Q: What are the starting sequences?

A: The target is a bacterial GIY-YIG nuclease family protein, possibly a single domain of it: MYYVYILQRKRNSHFYIGYTNNLKKRVKQHQRKDQSRLIYYEAYLSEKIARIRERRLKHYGSAWRALRKRIGA

The binder is an antibody Fv, with heavy and light variable domains: VH: EVQLVESGGDLVKPGGSLKLSCAASGFTFSSYSMSWVRQTPDKRLEWVATIDAELGLTYYPDTVKGRFTISRDNAKNTLYLQMSSLKSEDTAMYYCTRQRTREHPYGREFAYWGQGTSVTVSS VL: NIMMTQSPSSLAVSAGEKVTMNCKSSQSLFHELFQKNMLAWYQQKPGQSPKLLIYWASTRYSGVPDRFTGSGSGTDFTLTISSVQTEDLAVYYCHQSYDFPAQTFGGGTKLEIK

Folding the sequences together gives this model.
């Protein structure tokens, strides 16, 4: 299972989008560096599809804006 | 030193086809997304195509979608633009460009440009 | 797509004068994930290819002289040349990379030296 996830940093409310095959481990790694919370994730069977999705969310301002509105962030 | 050298521009008739090439040197070619940008006779700049480095995804504006195909050969450090069904409005100087940073969302600016290759579509 | 509008279309100044040119976008170029305005400026001298001057609205690219300053945010951006030199004769283009890959350019501002 491959994950595309979103963290929000407590310090400045900035967002981070990431990709992993181990969501729990990756979230703990981020939290050692800064207080952040997992606010959203998507799961895919295909690694390629998950990487394409992460790329769209990071690269397309409109894709991120639409998702942010949908999830109430 | 980053170098981009375009070739293959020519005079062609409407409906014709042409393949442009861009020879790249001075950087790890396979690590960068590459683009074609054209400059029309009125000096306007227009993005024409992009190919991603890692995933090989290709992107086009509606004005050329279905007629142009961007591709790359990482072994030859060469970028291509296959153009078909050419129209008079495709007349332009075609530039090969490399983005500012490696495959990275923060550095998409066209930091390096070739000299361009001229395409004229006329009867 | 994001429309980019530049003004003025052309201007002429004497060497040593300060020049300001403007770029407006049809929607905000501030990318919340990057915390950057995805706006760049390019210079094209006669007979040459475009050259990147400024990225992220205000960051000078490597080798660009200090007299070139980018400013602005959101939808309104400015390129300023503090003391124009004769080699600054060029067309200047703004460019948005906010909604990659659908990148668009302004129509350009032609700078002439009297």
């Amino acid at each position: 299972m491959y994950y595309v996830y979103i963290l929000q940093r407590k310090r400045n409310s900035h967002f981070y989008i990431g990709y992993t095959n181990n969501l729990k481990k990756r979230v703990k790694q981020h939290q050692r560096k800064d207080q952040s919370r997992l606010i959203y994730y998507e799961a895919y069977l295909s690694e390629k599809i998950a990487r394409i999705r992460e790329r769209r969310l990071k690269h397309y301002g409109s894709a991120w804006r639409a998702l942010r509105k949908r999830i109430g962030a | 030193e980053v170098q981009l050298v375009e070739s293959g521009g020519d005079l062609v008739k409407p409906g014709g086809s042409l393949k442009l090439s861009c020879a790249a040197s001075g950087f790890t070619f396979s690590s960068y997304s590459m683009s074609w940008v054209r400059q029309t006779p009125d000096k306007r700049l227009e993005w024409v195509a992009t190919i991603d480095a890692e995933l090989g995804l290709t992107y086009y504006p509606d004005t050329v979608k279905g007629r142009f195909t961007i591709s790359r050969d990482n072994a030859k450090n060469t970028l291509y633009l296959q153009m078909s069904s050419l129209k008079s409005e495709d007349t332009a100087m075609y530039y090969c460009t490399r983005q500012r940073t490696r495959e990275h969302p923060y550095g998409r600016e066209f930091a390096y440009w070739g000299q361009g290759t001229s395409v004229t579509v006329s009867s | 797509n994001i429309m980019m509008t530049q003004s003025p279309s052309s201007l002429a100044v004497s060497a040593g004068e300060k020049v300001t040119m403007n770029c407006k976008s049809s929607q905000s170029l501030f990318h919340e994930l990057f915390q950057k305005n995805m706006l760049a400026w390019y210079q094209q001298k006669p007979g040459q290819s475009p050259k990147l001057l400024i990225y992220w609205a205000s960051t000078r690219y490597s080798g660009v002289p200090d007299r070139f300053t980018g400013s602005g945010s959101g939808t309104d951006f400015t390129l300023t040349i503090s003391s124009v030199q004769t080699e600054d004769l060029a067309v200047y283009y703004c460019h948005q990379s906010y909604d990659f890959p659908a990148q668009t350019f302004g129509g350009g501002t032609k700078l002439e030296i009297k």

Q: Where is the site?

A: It is largely helical, running from target Arg51 to Arg68 with Tyr60 in a loop, and also takes in His14, Phe15 and Ile17 on a strand. Antibody residues are marked heavy or light and numbered sequentially along each chain; unmarked residues are the target's. All structures and binding changes here are computed predictions, not measurements.

Q: What does light p.Phe100Ser do in CDR-L3?

A: The modelled interaction gets stronger, and this variant becomes the baseline, the design that new swaps are made on and compared with. The phenylalanine lies against His59, whereas the serine rests against Tyr60. A small side chain may fit more easily beside this turn in the target.

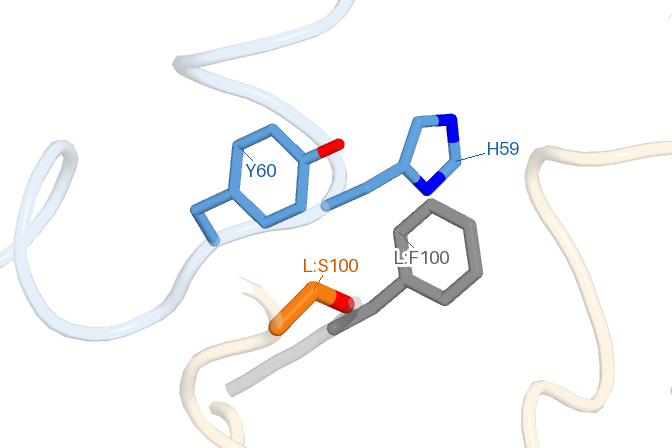
Light p.Phe100Ser beside target His59 and Tyr60, with the old side chain gray, the new one orange and target residues blue. These views use one predicted model apiece and draw its polar contacts as dashes; a bond that most other predictions lack is treated as absent in the text.

Q: And light p.Ser28Tyr, in CDR-L1?

A: It scores level with the baseline, so the serine stays. Light Ser28 hydrogen-bonds to Arg65 through its backbone, while the tyrosine only grazes that arginine. The ring seems to find little to grip.

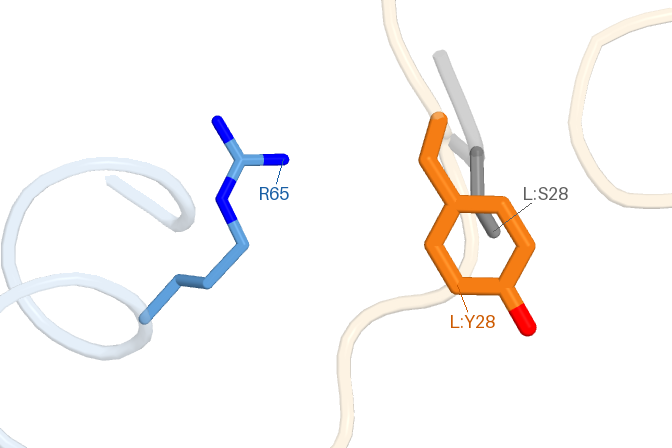
Light p.Ser28Tyr with target Arg65.

Q: How does light p.Asp99Tyr fare in CDR-L3?

A: It is predicted to destabilize the complex greatly and is dropped. The aspartate hydrogen-bonds to Ser62, and with tyrosine there is no reliable pose to inspect. A large ring probably cannot replace a short polar group here.

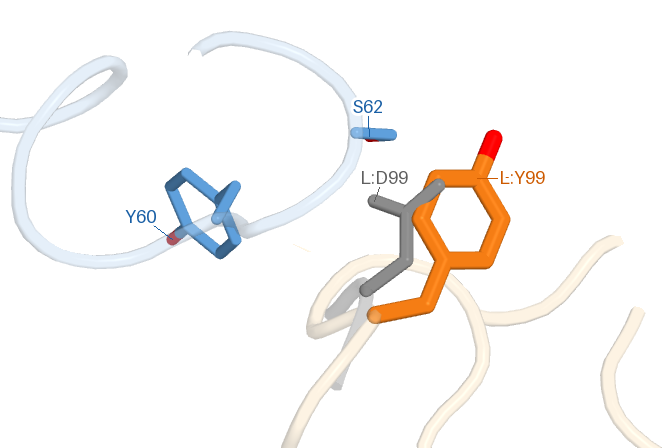
Light p.Asp99Tyr with target Tyr60 and Ser62.

Q: What about heavy p.Tyr59Phe in CDR-H2, together with light p.Glu32Asn and light p.Leu33Val in CDR-L1?

A: The variant scores below the baseline and is set aside. In the baseline, heavy Tyr59 touches Tyr60, light Glu32 hydrogen-bonds to Trp64 and forms a salt bridge with Arg68, and light Leu33 nestles against Phe15, Ile17 and Trp64. The variant's pose is uncertain. Losing the charge or shrinking the hydrophobic side chain could each hurt, but the swaps cannot be separated.

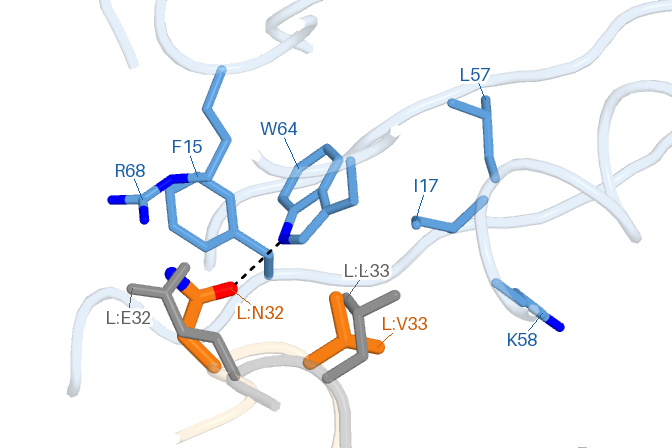
Light p.Leu33Val and p.Glu32Asn with target Phe15, Ile17, Trp64 and Arg68.

Q: What happens with light p.His31Phe, in CDR-L1?

A: It is predicted to stabilize the complex and is carried forward. The histidine sits against Gly61; the phenylalanine keeps that contact and also reaches Lys58, Tyr60 and Trp64. Glycine has no side chain, so it leaves a surface that a flat, nonpolar ring plausibly covers well. Elsewhere, heavy Asp52 now packs against Arg55.

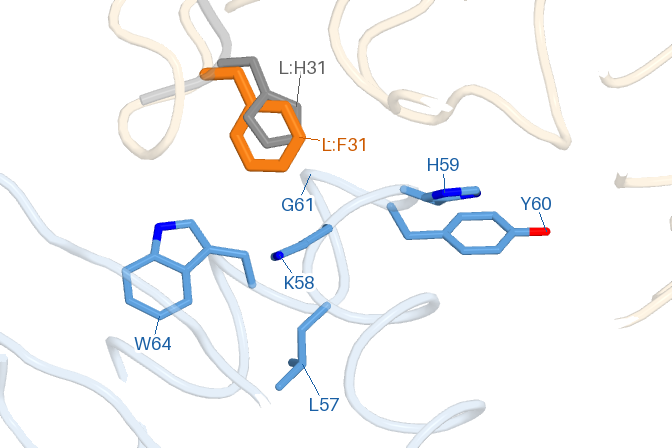
Light p.His31Phe among target Lys58, Tyr60, Gly61 and Trp64.

Q: Suppose heavy p.Glu54Arg in CDR-H2 comes with light p.Phe31Tyr and light p.Glu32Gly?

A: The modelled interaction gets much weaker, and none is kept. Heavy position 54 trades a salt bridge with Arg51 for a positive charge close to Arg51 and Arg55. Light Gly32 gives up the bridge to Arg68. Light Tyr31 retains most of the ring's packing and adds hydrogen bonds to the backbone of Leu57 and Lys58. The charge changes are the likelier cause, though neither is isolated.

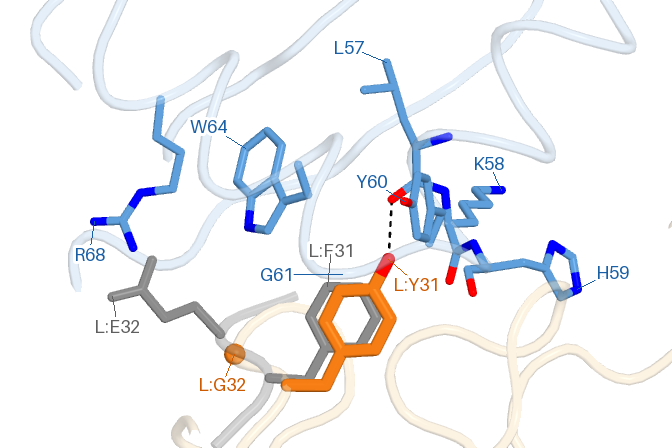
Light p.Phe31Tyr and p.Glu32Gly with target Leu57, Lys58, Gly61, Trp64 and Arg68.

Q: And heavy p.Asp52Lys and heavy p.Glu54Asp, both in CDR-H2, with light p.Ser28Ile?

A: This variant scores far below the baseline and is discarded. Beforehand, heavy Asp52 pairs with Arg55, heavy Glu54 pairs with Arg51, and the light Ser28 backbone bonds to Arg65. No dependable pose emerges afterwards. A lysine facing Arg55 would turn attraction into repulsion, which is a reasonable suspicion, but the other swaps may contribute.

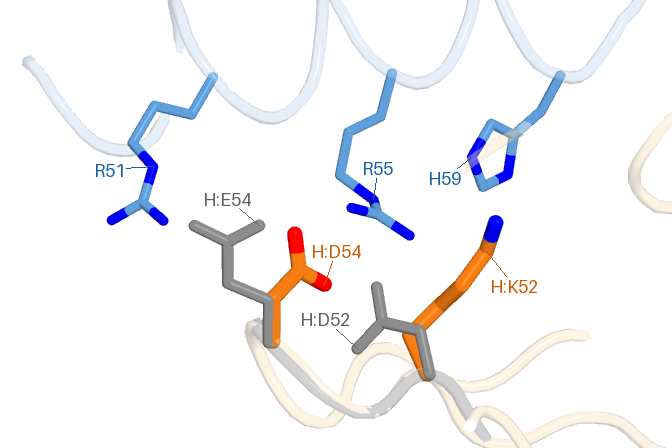
Heavy p.Glu54Asp and p.Asp52Lys, laid onto the baseline's pose, with target Arg51, Arg55 and His59.

Q: What does light p.Tyr98Asn do in CDR-L3?

A: The modelled interaction weakens sharply, so the tyrosine remains. It packs against Gly61 and Arg65 and hydrogen-bonds to both, including a backbone-to-backbone bond with Gly61. The asparagine variant cannot be placed with confidence. A small polar side chain presumably fails to supply the ring's broad surface.

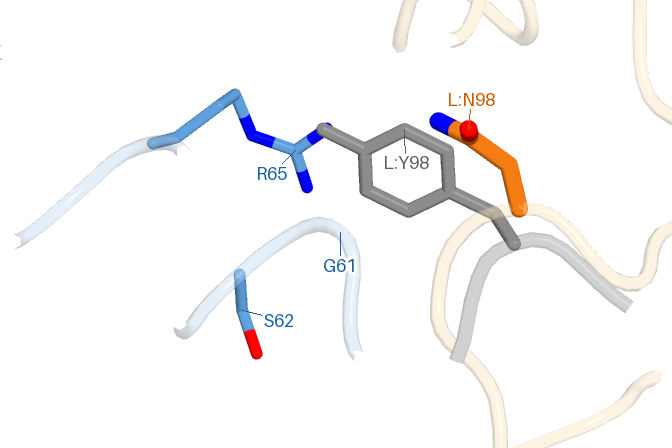
Light p.Tyr98Asn with target Gly61, Ser62 and Arg65.

Q: And light p.Tyr98Leu, at the same position?

A: It scores below the baseline and is not adopted. Leucine preserves the backbone bond and packing with Gly61 but loses touch with Arg65. The light Phe30 backbone picks up a bond to Arg65, while heavy Glu103 loses a salt bridge with Arg55. Hydrophobic bulk seems to do part of the job, with a ring better able to lie along the arginine.

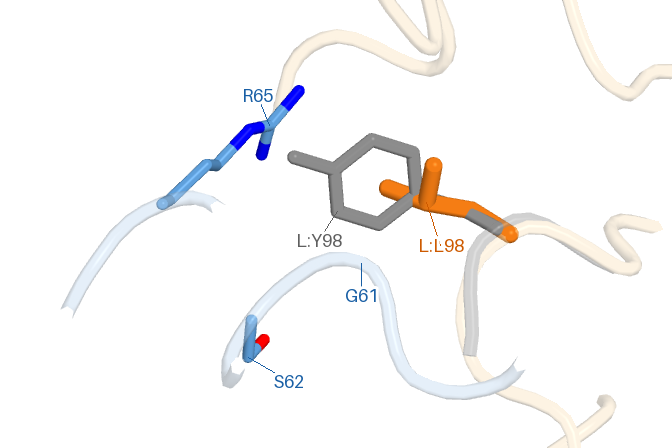
Light p.Tyr98Leu with target Gly61, Ser62 and Arg65.

Q: What comes of light p.Leu33Ile?

A: It scores above the baseline and takes its place. Both side chains touch Phe15, Ile17 and Trp64, so the local contacts do not explain the gain. Isoleucine branches nearer the backbone and may fit this hydrophobic patch more snugly. Heavy Arg108 also gains a hydrogen bond to the Lys58 backbone.

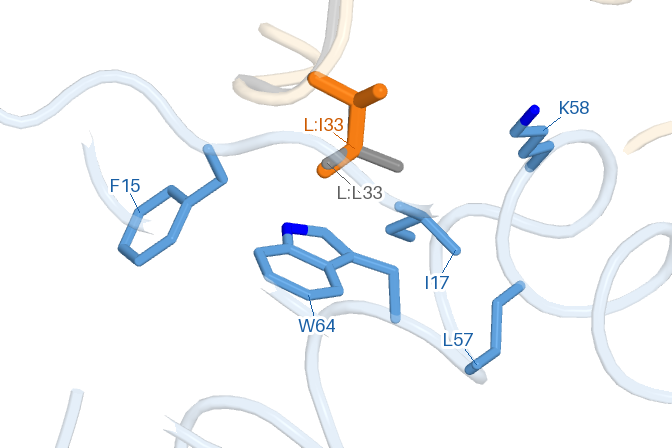
Light p.Leu33Ile with target Phe15, Ile17 and Trp64.

Q: How about heavy p.Leu57Tyr, in CDR-H2?

A: The swap is predicted to destabilize the complex, and leucine stays. Either residue leans on Ile52, so the larger ring finds no new partner. Light Pro101 gains contact with Tyr60, but heavy Arg108 loses its bond to the Lys58 backbone, perhaps because the added bulk shifts the fit.

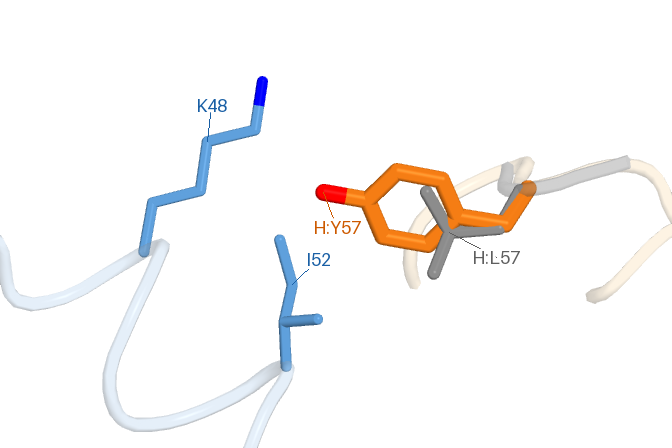
Heavy p.Leu57Tyr with target Lys48 and Ile52.

Q: What does light p.Ile33Glu do?

A: The modelled interaction gets far weaker, and isoleucine is retained. Glutamate leaves Phe15 and Trp64, touching Tyr16 and Ile17 instead. New contacts from light Ser100 to the His59 backbone and from light Pro101 to Tyr60 do not compensate. A carboxylate is probably costly to bury against such a nonpolar surface.

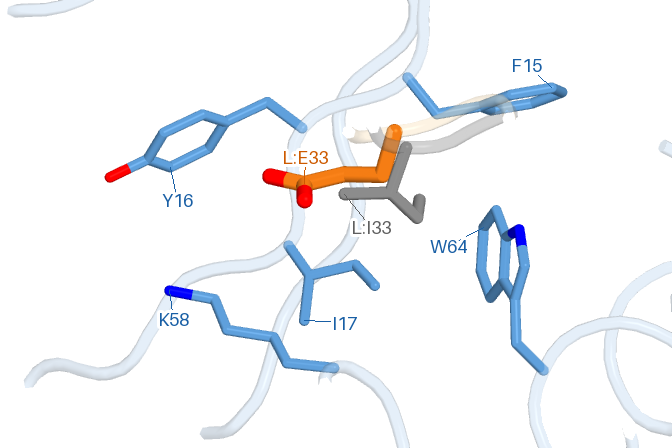
Light p.Ile33Glu with target Phe15, Tyr16, Ile17 and Trp64.

Q: And next door, light p.Glu32Gln?

A: The variant scores below the baseline, so glutamate stays. Glutamine still hydrogen-bonds to Arg68, but the salt bridge, the packing against that arginine and the bond to Trp64 all go, while light Pro101 gains contact with Tyr60. Since the two side chains are so alike in shape, the negative charge appears to matter.

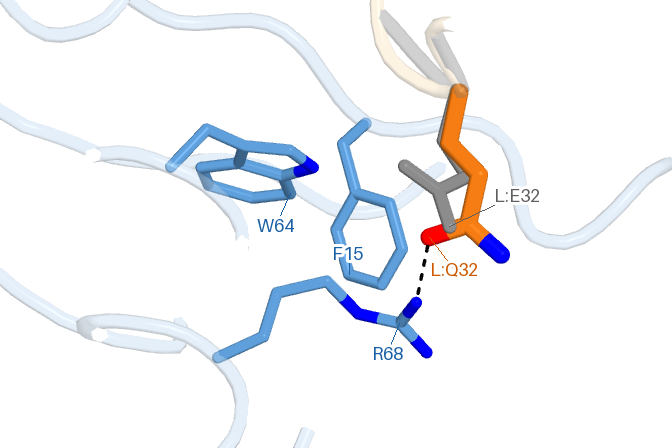
Light p.Glu32Gln with target Phe15, Trp64 and Arg68.

Q: What if heavy p.Arg108Pro in CDR-H3 joins light p.Ile33Leu and light p.Ser100Phe?

A: Together they are predicted to destabilize the complex severely, and all are dropped. Heavy Arg108 lies against His59 and hydrogen-bonds to the backbone of Lys58 and His59; proline makes no lasting contact. Light Leu33 keeps the hydrophobic patch and adds Lys58, light Phe100 meets His59 as the serine now does, and light Glu32 loses its bond to Trp64. Losing the arginine looks costly, but both light swaps undo earlier gains, so its share is unknown.

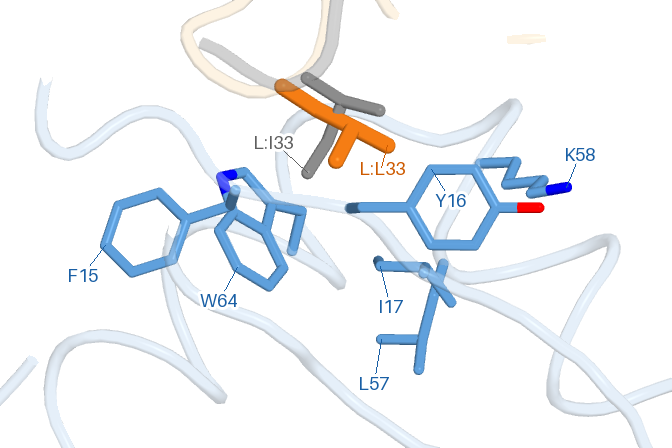
Light p.Ile33Leu with target Phe15, Ile17, Lys58 and Trp64.

Q: How does light p.Asp99Glu compare?

A: The modelled interaction gets weaker, and aspartate is kept. Both acids touch Tyr60 and hydrogen-bond to Ser62 and to the backbone of Gly61 and Ser62. The differences lie elsewhere: light Gln27 and light Ser28 lose their bonds to Arg65, while light Phe31 and light Pro101 gain contact with Tyr60. The extra methylene may nudge the neighbouring loop out of position.

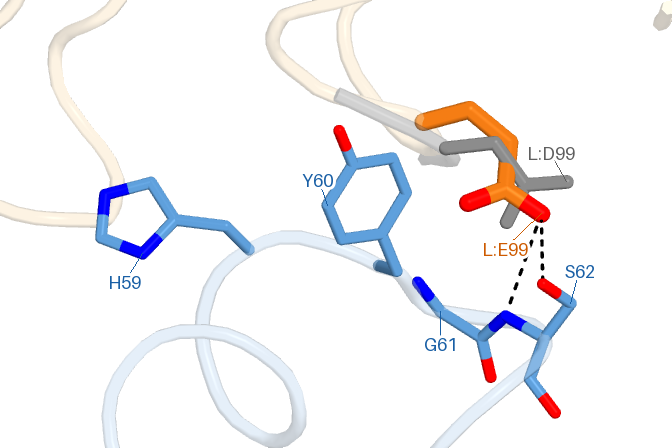
Light p.Asp99Glu with target Tyr60, Gly61 and Ser62.

Q: What about heavy p.Glu103Gly, in CDR-H3?

A: The predicted binding is essentially unchanged, and the baseline stands. Neither residue holds a persistent contact with the target, although light Pro101 picks up Tyr60. The glutamate's bridge to Arg55 in an earlier model seems dispensable.

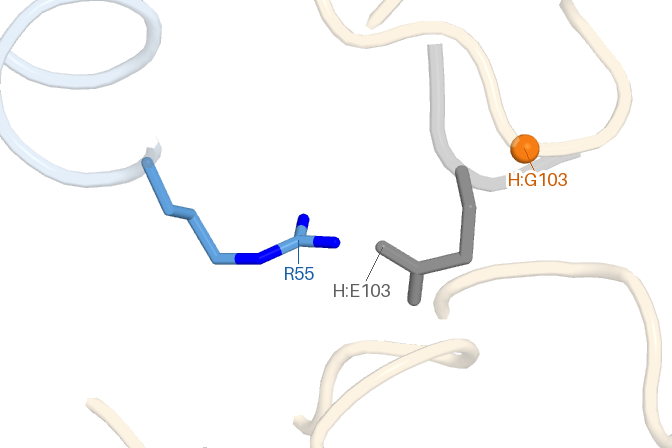
Heavy p.Glu103Gly with target Arg55.

Q: And light p.Asp99Trp?

A: It scores far below the baseline and is rejected. No trustworthy pose replaces the aspartate's hydrogen bonds around Gly61 and Ser62. Taken with tyrosine and glutamate here, this suggests a tight polar niche suited to a short side chain.

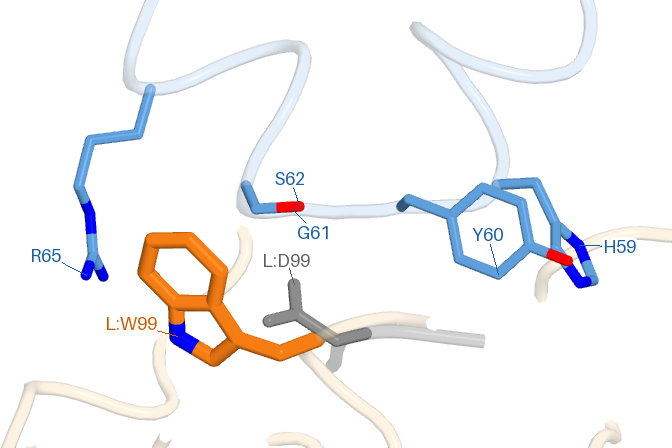
Light p.Asp99Trp with target Tyr60, Gly61, Ser62 and Arg65.

Q: What happens with heavy p.Glu54Lys, heavy p.Glu103Gly and light p.Tyr98Phe together?

A: The modelled interaction gets stronger, and all three are carried forward. Light Phe98 keeps the packing on Gly61 and Arg65 and the backbone bond with Gly61, giving up the tyrosine's other hydrogen bonds. Heavy Lys54 loses the bridge to Arg51 and, like heavy Gly103, has no stable target contact. Light Phe30 replaces light Gln27 in bonding to Arg65, and light Pro101 touches Tyr60.

These contacts do not clearly explain the gain. The glycine swap is neutral alone, and the other two are never separated. Still, neither the tyrosine hydroxyl nor the Arg51 bridge appears essential.

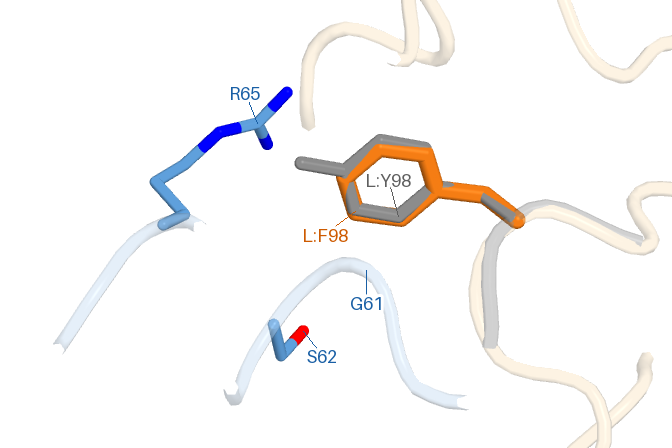
Light p.Tyr98Phe with target Gly61, Ser62 and Arg65.

Q: Which design comes out best overall?

A: That last variant, whose predicted binding is far stronger than the start's, with a confidently modelled interface. It carries heavy p.Glu54Lys and p.Glu103Gly, plus light p.His31Phe, p.Leu33Ile, p.Tyr98Phe and p.Phe100Ser.

Its sequences are: VH: EVQLVESGGDLVKPGGSLKLSCAASGFTFSSYSMSWVRQTPDKRLEWVATIDAKLGLTYYPDTVKGRFTISRDNAKNTLYLQMSSLKSEDTAMYYCTRQRTRGHPYGREFAYWGQGTSVTVSS VL: NIMMTQSPSSLAVSAGEKVTMNCKSSQSLFFEIFQKNMLAWYQQKPGQSPKLLIYWASTRYSGVPDRFTGSGSGTDFTLTISSVQTEDLAVYYCHQSFDSPAQTFGGGTKLEIK

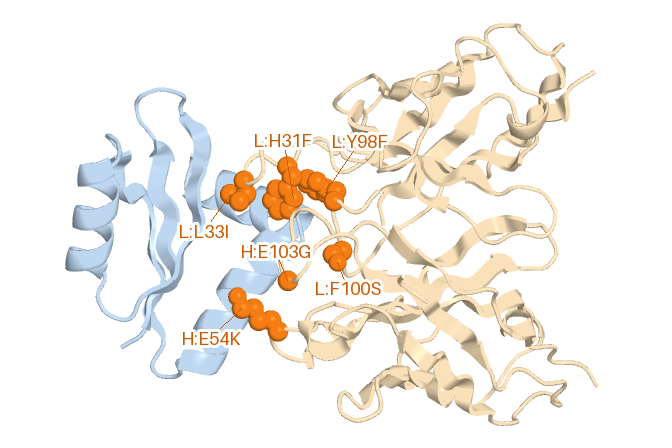
The whole final complex, with the target pale blue, the binder pale orange and side chains that differ from the start as orange spheres.

Q: So what does this target want from a binder?

A: The predictions favor a light chain that covers the region around Gly61 with aromatic rings: phenylalanine at light 31, against Lys58 and Trp64, and a ring at light 98, along Arg65. They favor isoleucine at light 33 for the patch of Phe15, Ile17 and Trp64, glutamate at light 32 for Arg68, aspartate at light 99 for Ser62 and the nearby backbone, and a small serine at light 100.

On the heavy side, leucine is preferred to tyrosine at 57, against Ile52. Heavy Asp52, facing Arg55, and heavy Arg108, bonding to the backbone of Lys58 and His59, look worth keeping, though each is changed only alongside other swaps. Light 28 and heavy 103 appear tolerant, and heavy 54 need not be acidic.

The predictions argue against putting an acid on the hydrophobic patch, neutralizing light 32, enlarging light 99 or removing the ring at light 98.